# Antibody replacements against a bacterial DUF4926 protein

The target was a bacterial DUF4926 domain-containing protein: MFKELDIAVLRRDVPEHDLKSGDIGAIVHCYDVGEMYEVEFVDAGGKTVALLTLGAADIRAMDGSEILHVRGLEKAAA

The starting antibody Fv, numbered sequentially along each chain, was: VH: QVQLVQSGAEVKKPGSSVKVSCKASGGIFSNYAISWVRQAPGQGLEWMGGIFVSRSTTNYAQKFQGRVTITADESTSTAYMELSSLRSEDTAVYYCARSDGPRSPLEFWGQGTLVTVSS VL: DIVMTQSPDSLAVSLGERATINCKSSQSVFDTSLNINFLAWYQQKPGQPPKLLIYWASKRASGVPDRFSGSGSGTDFTLTISSLQAEDVAVYYCQQTYSYVSTFGQGTKVEIK

Predicted complex (target, then binder):
Amino acid sequence: MFKELDIAVLRRDVPEHDLKSGDIGAIVHCYDVGEMYEVEFVDAGGKTVALLTLGAADIRAMDGSEILHVRGLEKAAA
Amino acid sequence: QVQLVQSGAEVKKPGSSVKVSCKASGGIFSNYAISWVRQAPGQGLEWMGGIFVSRSTTNYAQKFQGRVTITADESTSTAYMELSSLRSEDTAVYYCARSDGPRSPLEFWGQGTLVTVSS
Amino acid sequence: DIVMTQSPDSLAVSLGERATINCKSSQSVFDTSLNINFLAWYQQKPGQPPKLLIYWASKRASGVPDRFSGSGSGTDFTLTISSLQAEDVAVYYCQQTYSYVSTFGQGTKVEIK
Repeated sequence: MFKELDIAVLRRDVPEHDLKSGDIGAIVHCYDVGEMYEVEFVDAGGKTVALLTLGAADIRAMDGSEILHVRGLEKAAA
Repeated sequence: QVQLVQSGAEVKKPGSSVKVSCKASGGIFSNYAISWVRQAPGQGLEWMGGIFVSRSTTNYAQKFQGRVTITADESTSTAYMELSSLRSEDTAVYYCARSDGPRSPLEFWGQGTLVTVSS
Repeated sequence: DIVMTQSPDSLAVSLGERATINCKSSQSVFDTSLNINFLAWYQQKPGQPPKLLIYWASKRASGVPDRFSGSGSGTDFTLTISSLQAEDVAVYYCQQTYSYVSTFGQGTKVEIK
């Protein structure tokens, strides 16, 4: 179970938002029912790339044995 | 006890603006989304827009884009809806409603605020 | 915006009989990842705010009698009142919350025949 302000790691690609498995976001809302969350993904400049509704199967906690990595964004889809 | 209490009825002239308030109690206000839904006499429900309070993220129905502004004041647990450039067809009861988040159903509703637009 | 279309616009049903209301969305409101249909049903009696009946297409809200049930998935949804009671005379609305821009159906008036 995630809590607000937790870091979440995306488990799958979300191509309509140029997001890929391994991208990190922040939990900005936990819904009262189910394992359902609003997750915000931002670029390094602080611009919101996406705000998505994701389930527990779509995200995981960061492992303490992981090294943070940057990924360049492709052109945003219109 | 979840309760949404709206400001009182208003009579407005065409071309003016109206701002309706919605004071929420019960739970932590910032955890919720507040939607505004209107209903013209004898007509159905019309979703106007909503705000996800903690992020101040707003979404508006295309029909109202540019005329409606929805805000929230966490310190007073109050949401506001302002509709500008009023016309007679804006005469309606305006409801606020609270949901668990921006994509949740509207579980709790205010009592409604009648706004009458007439010359 | 996603368009929600209800049918019929009005319905007259004898006391104790089944009432069936349909709602169709212009695009799917089913999220395959969450396994949720973002579809709710509301009841509104004259002079009152709407009341939530059903959410996620089929789950009854707290305090809603079990004669109310919801079914369907994707674009086609049904609200069923299995044995109409006098207090069920109202206008019923479907709503999608799949998009952050939500929309209601036009409403279905249910009356006693």

All structures and changes in binding were computed predictions, and none was checked by experiment.

## The CDR3 loops at target T53

The first variant carried heavy R103Q in CDR-H3. The arginine had rested against target T53 and hydrogen-bonded to it, while its backbone bonded to target Y31. The variant was a far poorer predicted binder than the starting design. It could not be placed reliably on the target, so contacts offered no explanation, though losing a positive charge near an acidic surface may have mattered.

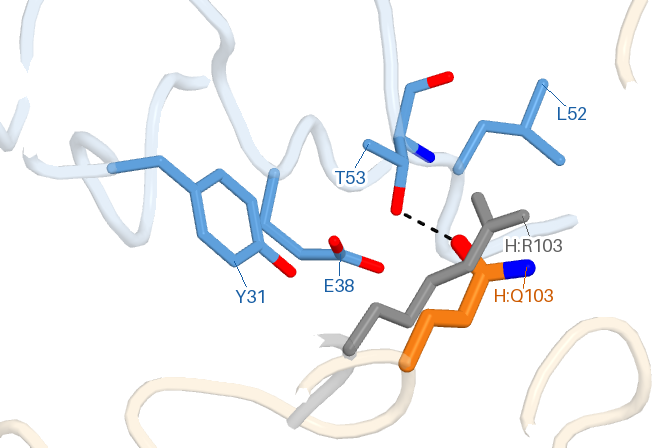
Heavy R103Q near target Y31, E38 and T53, with the old side chain in gray, the new one in orange and target residues in blue. Each close-up shows one of several predicted models, with close polar atoms joined by dashes; the discussion ignores those that don't recur across predictions.

Light Y100F removed the hydroxyl from a CDR-L3 tyrosine that lay against target E38 and hydrogen-bonded to target E38, T53 and the L51 backbone. By the model, this variant was less likely to bind than the start. Its bound structure was uncertain, but phenylalanine keeps the ring and cannot form side-chain hydrogen bonds, which suggested that the ring alone was insufficient.

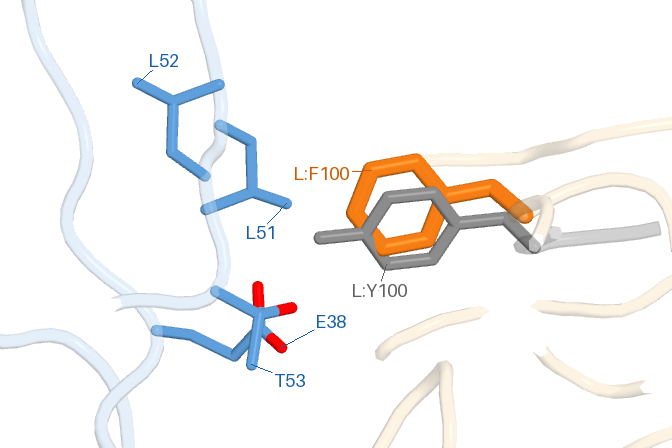
Light Y100F beside target E38, L51 and T53.

## CDR-H2 and CDR-L1 at the nonpolar side chains

Heavy T57Y replaced a CDR-H2 threonine that had no consistent contact with the target. It was predicted to stabilize the complex, and this variant became the best design so far. The tyrosine reached target L51, probably covering nonpolar surface that the short threonine could not.

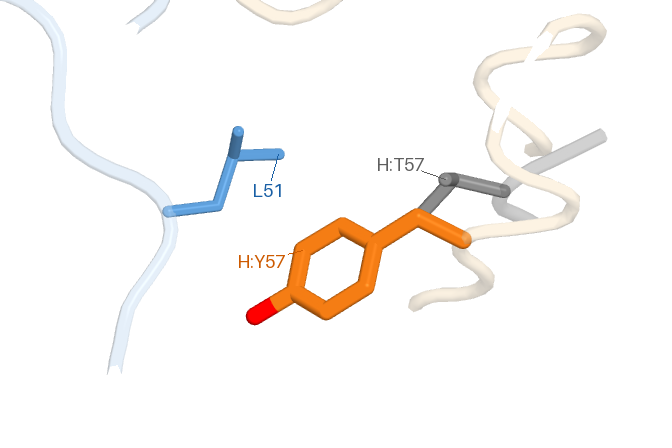
Heavy T57Y beside target L51.

On that background, light I36W enlarged a CDR-L1 residue that only grazed target M36. Predicted binding was about the same, and isoleucine stayed. The tryptophan lay against target V33, and heavy R103 gained packing with target Y31, so additional contact did not by itself make a better design.

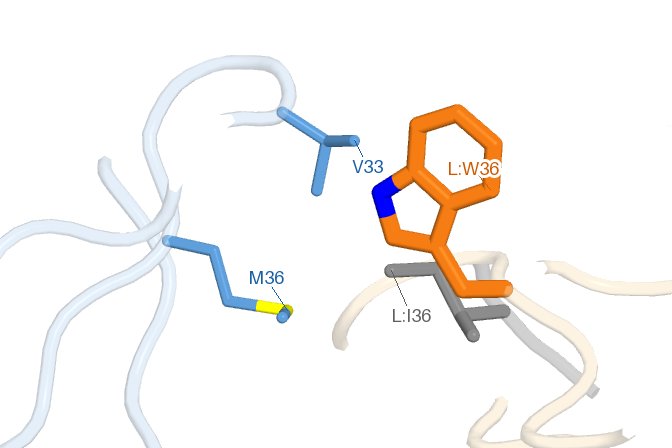
Light I36W near target V33 and M36.

## CDR-H3 along target H29 to D32

Heavy G101E put an acidic side chain where glycine had lightly touched target H29 and Y31. The variant was a poorer predicted binder than the best design so far. The glutamate packed against both residues and bonded to the backbone of target D32, but sat near that residue's negative charge. Heavy N31, F52 and D100 also lost contacts with target H29. Repulsion and crowding were both plausible causes.

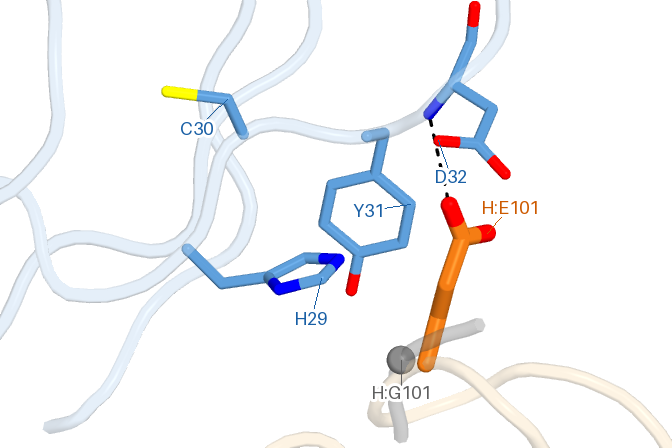
Heavy G101E alongside target H29, Y31 and D32.

Heavy R103K exchanged one basic residue for another at the position that contacted target Y31 and T53. The model made this variant more likely to bind, and it became the best design so far. Lysine kept the arginine's hydrogen bonds and its packing with target T53, and also lay against target Y31, although light L34 lost contact with target L54. Its slimmer tip may have fitted better while preserving the charge.

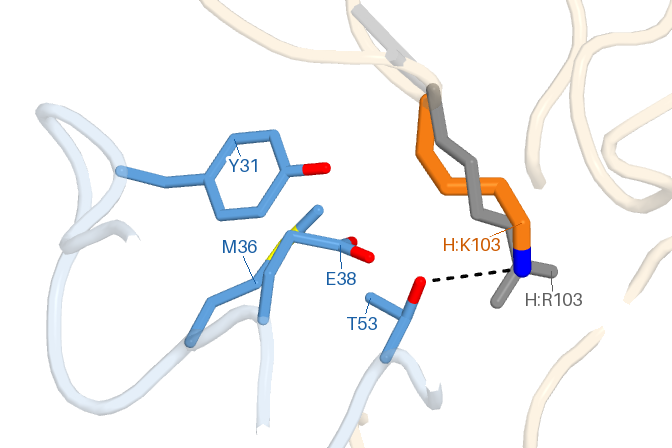
Heavy R103K among target Y31, M36, E38 and T53.

Heavy G101N and heavy P102N came together, replacing the glycine that brushed target H29 and Y31 and the proline that rested on target E38. The pair was predicted to destabilize the complex and was dropped. Heavy N101 packed against and bonded to target Y31, while heavy N102 found no lasting partner. New packing appeared elsewhere, but heavy F52 lost its packing with target H29, and heavy D100 lost bonds to target H29 and D32. The loop's shape may have depended on the glycine, the proline or both.

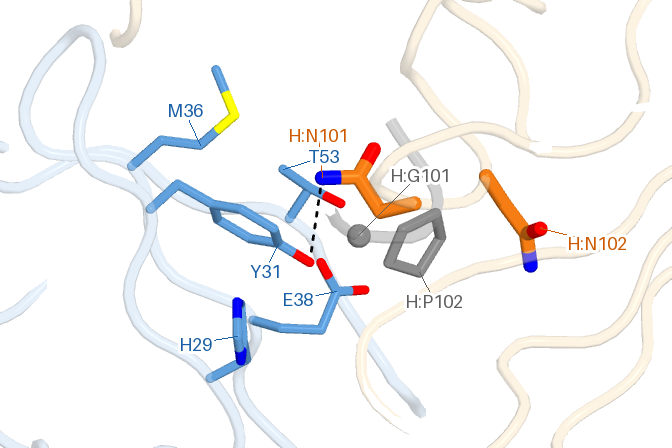
Heavy G101N and P102N near target H29, Y31 and E38.

## CDR-H2 at target V28 and E40

Heavy S54T was paired with heavy R55K. The serine had skimmed target V28, while the arginine packed against it and formed a salt bridge with target E40. The variant was about as likely to bind, by the model, and neither replacement was kept. Threonine and lysine reproduced the old contacts, suggesting that either basic residue could serve target E40.

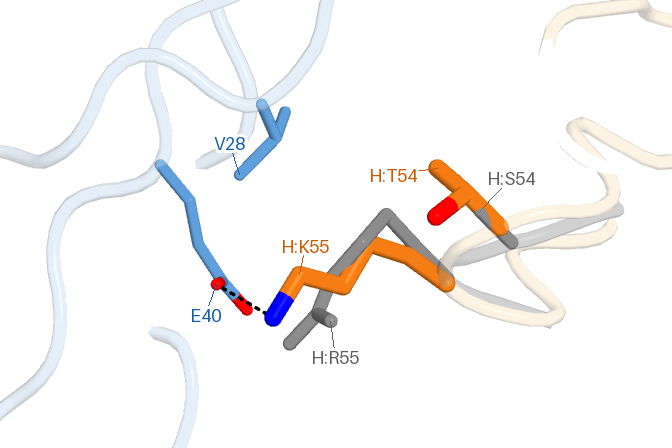
Heavy S54T and R55K beside target V28 and E40.

## CDR-H3 and neighboring loops

Heavy K103H replaced the lysine that packed against and bonded to target Y31 and T53. The result was a much poorer predicted binder than the best design so far. Histidine retained only the packing with target T53. Heavy D100 and light Y100 also lost their bonds to the backbones of target D32 and T53, respectively. Like glutamine, histidine is shorter than lysine and mostly neutral, so length and positive charge both seemed relevant.

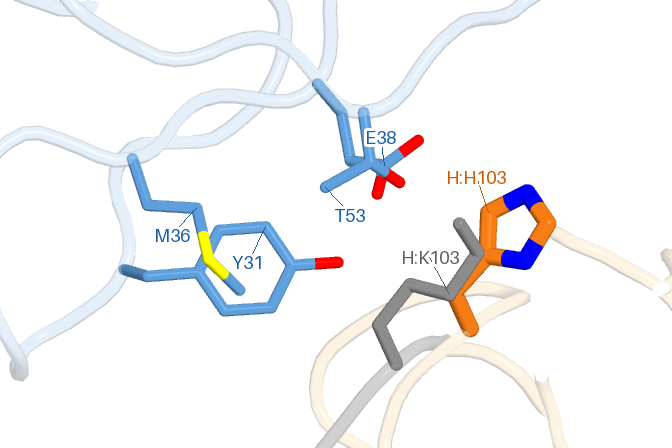
Heavy K103H among target Y31, M36, E38 and T53.

In CDR-H1, heavy A33T altered a residue with no persistent target contact. Predicted binding was essentially unchanged, and alanine remained. Threonine did not engage the target either, and a new hydrogen bond from heavy D100 to target H29 brought no evident benefit.

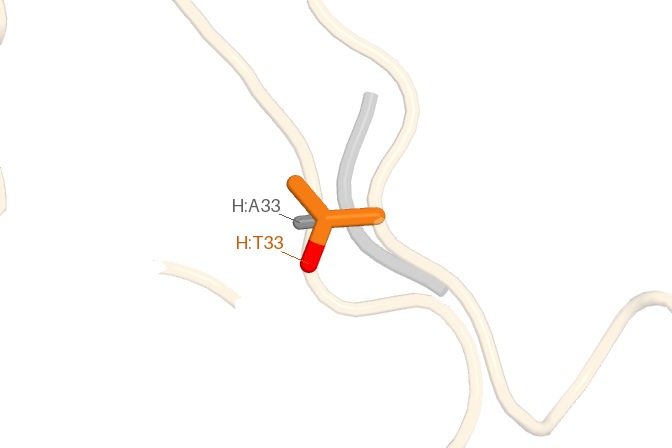
Heavy A33T, with no target residue close enough to be drawn.

Light Y100R replaced the tyrosine that now packed against target E38 and L51 and hydrogen-bonded to target E38, L51 and T53. It was predicted to leave the complex about as stable, so tyrosine was retained. Arginine formed a salt bridge with target E38 and bonded to target T53 and the L51 backbone, while heavy K103 lost its packing with target Y31 and its bond to target T53. Gains and losses may have cancelled. Unlike phenylalanine, arginine could still donate side-chain hydrogen bonds.

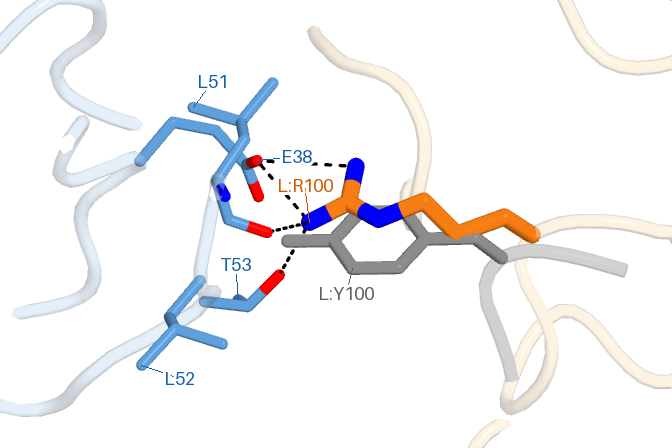
Light Y100R beside target E38, L51 and T53.

Heavy S104W placed a large ring where serine had made only glancing contact with target Y31. By the model, the variant was less likely to bind than the best design so far. Tryptophan packed against target Y31, M36 and T53, and further packing appeared elsewhere, but heavy D100 lost its hydrogen bonds to target H29 and D32. The bulk probably displaced the loop at a cost that the added packing did not repay.

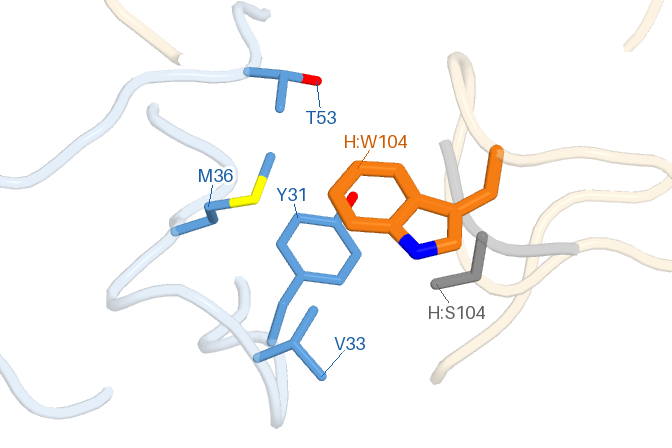
Heavy S104W among target Y31, V33, M36 and T53.

## The CDR3 loops around target E38

Heavy P102I substituted a branched side chain for the proline lying against target E38. This was predicted to destabilize the complex greatly and was not kept. The isoleucine's backbone bonded to target Y31, but the packing with target E38 disappeared, as did the bond from heavy K103 to target T53. Proline restricts backbone rotation and may have held the neighboring lysine in position.

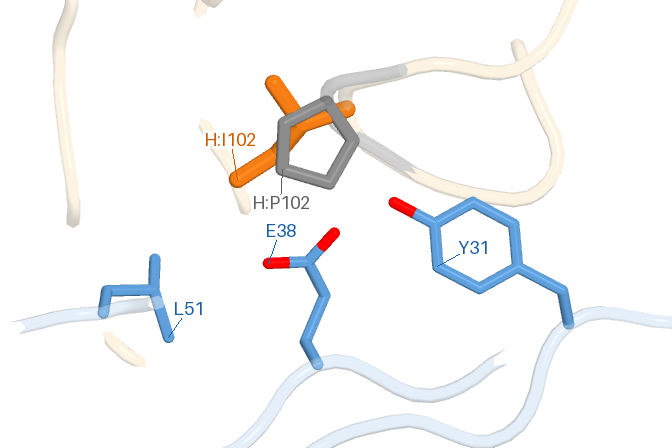
Heavy P102I near target Y31, E38 and L51.

Heavy K103L and light Y100L together replaced the lysine at target Y31 and T53 and the tyrosine at target E38, L51 and T53. The model rated this variant far less likely to bind, and it was discarded. No dependable bound structure emerged. Leucine offers neither charge nor side-chain hydrogen bonds, a likely problem at both positions, but the individual effects could not be separated.

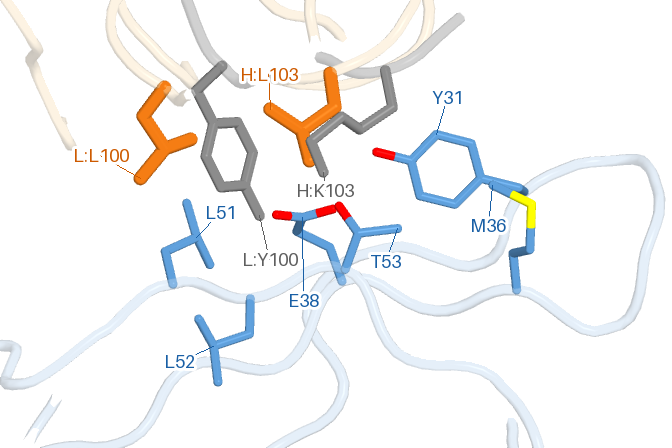
Heavy K103L and light Y100L near target Y31, E38, L51 and T53.

Heavy P102N was then tried alone, again removing the proline that rested on target E38. It gave a poorer predicted binder, and proline stayed. Asparagine packed against and bonded to target E38, and its backbone bonded to target Y31. However, heavy K103 lost its packing with target Y31 and its bond to target T53, and light Y100 lost its bond to target E38. As with isoleucine, removing proline appeared to unsettle its neighbors.

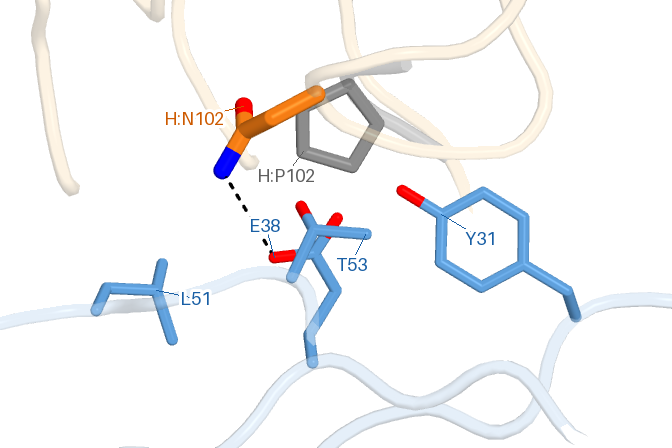
Heavy P102N near target Y31, E38 and T53.

## CDR-H3 and CDR-H1 around target H29

Heavy D100E lengthened an aspartate that bonded through its backbone to target H29 and also bonded to the backbone of target D32, despite their like charges. The replacement was predicted to destabilize the complex and was dropped. Glutamate kept the bond to target H29 but lost the one to target D32 while staying near its charge. The longer acid may have fitted this spot less well.

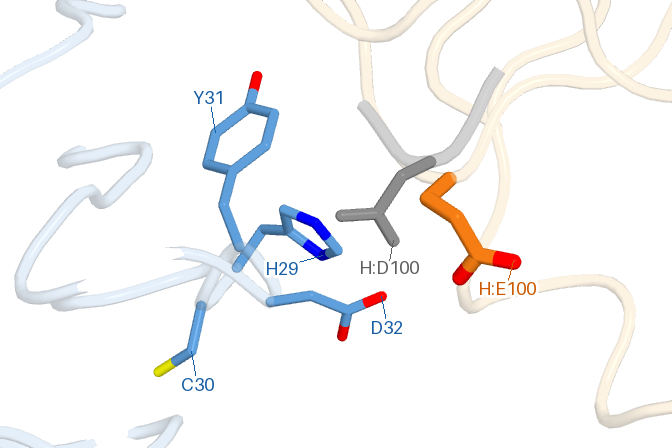
Heavy D100E alongside target H29, Y31 and D32.

Heavy N31K was combined with heavy S104G. In the best design so far, the asparagine only brushed target E4 and H29, and the serine grazed target Y31. This variant was a better predicted binder, and both replacements were kept. The backbone of heavy K31 bonded to target H29, while heavy G104 still only grazed target Y31. Heavy D100 now bonded to target H29 through its side chain instead of its backbone. Added positive charge or a freer loop might have helped, but neither replacement was tested alone.

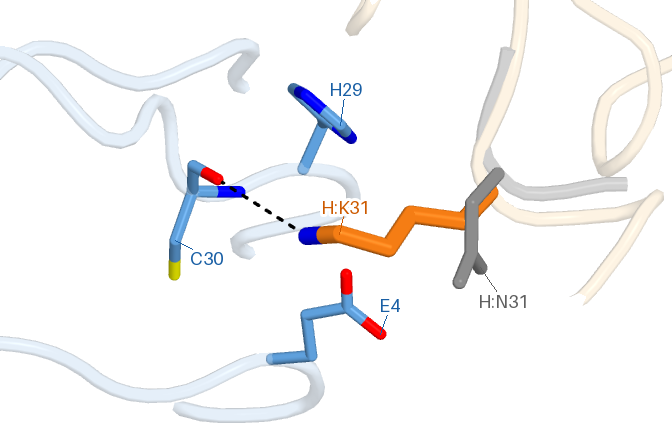
Heavy N31K near target E4, H29 and C30.

## The whole interface

The best design overall carried heavy N31K, T57Y, R103K and S104G, with the light chain unchanged. It was a far better predicted binder than the start, although confidence in its modelled interface was only moderate.

Its sequence was: VH: QVQLVQSGAEVKKPGSSVKVSCKASGGIFSKYAISWVRQAPGQGLEWMGGIFVSRSYTNYAQKFQGRVTITADESTSTAYMELSSLRSEDTAVYYCARSDGPKGPLEFWGQGTLVTVSS VL: DIVMTQSPDSLAVSLGERATINCKSSQSVFDTSLNINFLAWYQQKPGQPPKLLIYWASKRASGVPDRFSGSGSGTDFTLTISSLQAEDVAVYYCQQTYSYVSTFGQGTKVEIK

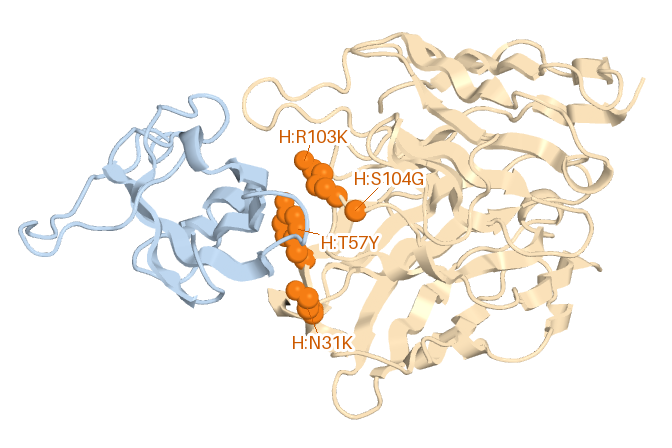
The final complex, with the target in pale blue, the binder in pale orange and the side chains that differ from the start as orange spheres.

The predictions favored a long, positive side chain at heavy 103, preferably lysine, against target Y31 and T53. They also favored a long hydrogen-bond donor at light 100, tyrosine or arginine, facing target E38, L51 and T53. Nearby, CDR-H3 did best with aspartate at heavy 100, glycine at 101, proline at 102 and a small residue at 104. Overall loop fit seemed to matter more than any particular bond from heavy D100, since the final design lacked its bond to target D32.

Around this core, the predictions favored tyrosine at heavy 57 against target L51. The final model also placed a basic residue at heavy 55 against target E40, heavy K31 and F52 at target H29, light L34 and F38 on target M36, light W56 on target V33 and light S33 at target D58, though their separate contributions were not established.

The predictions argued against neutral residues at heavy 103, purely nonpolar ones at light 100, replacing heavy P102, adding or lengthening an acid near target D32, and bulk at heavy 104. New contacts tended not to help when they came at the expense of those that the CDR3 loops already made.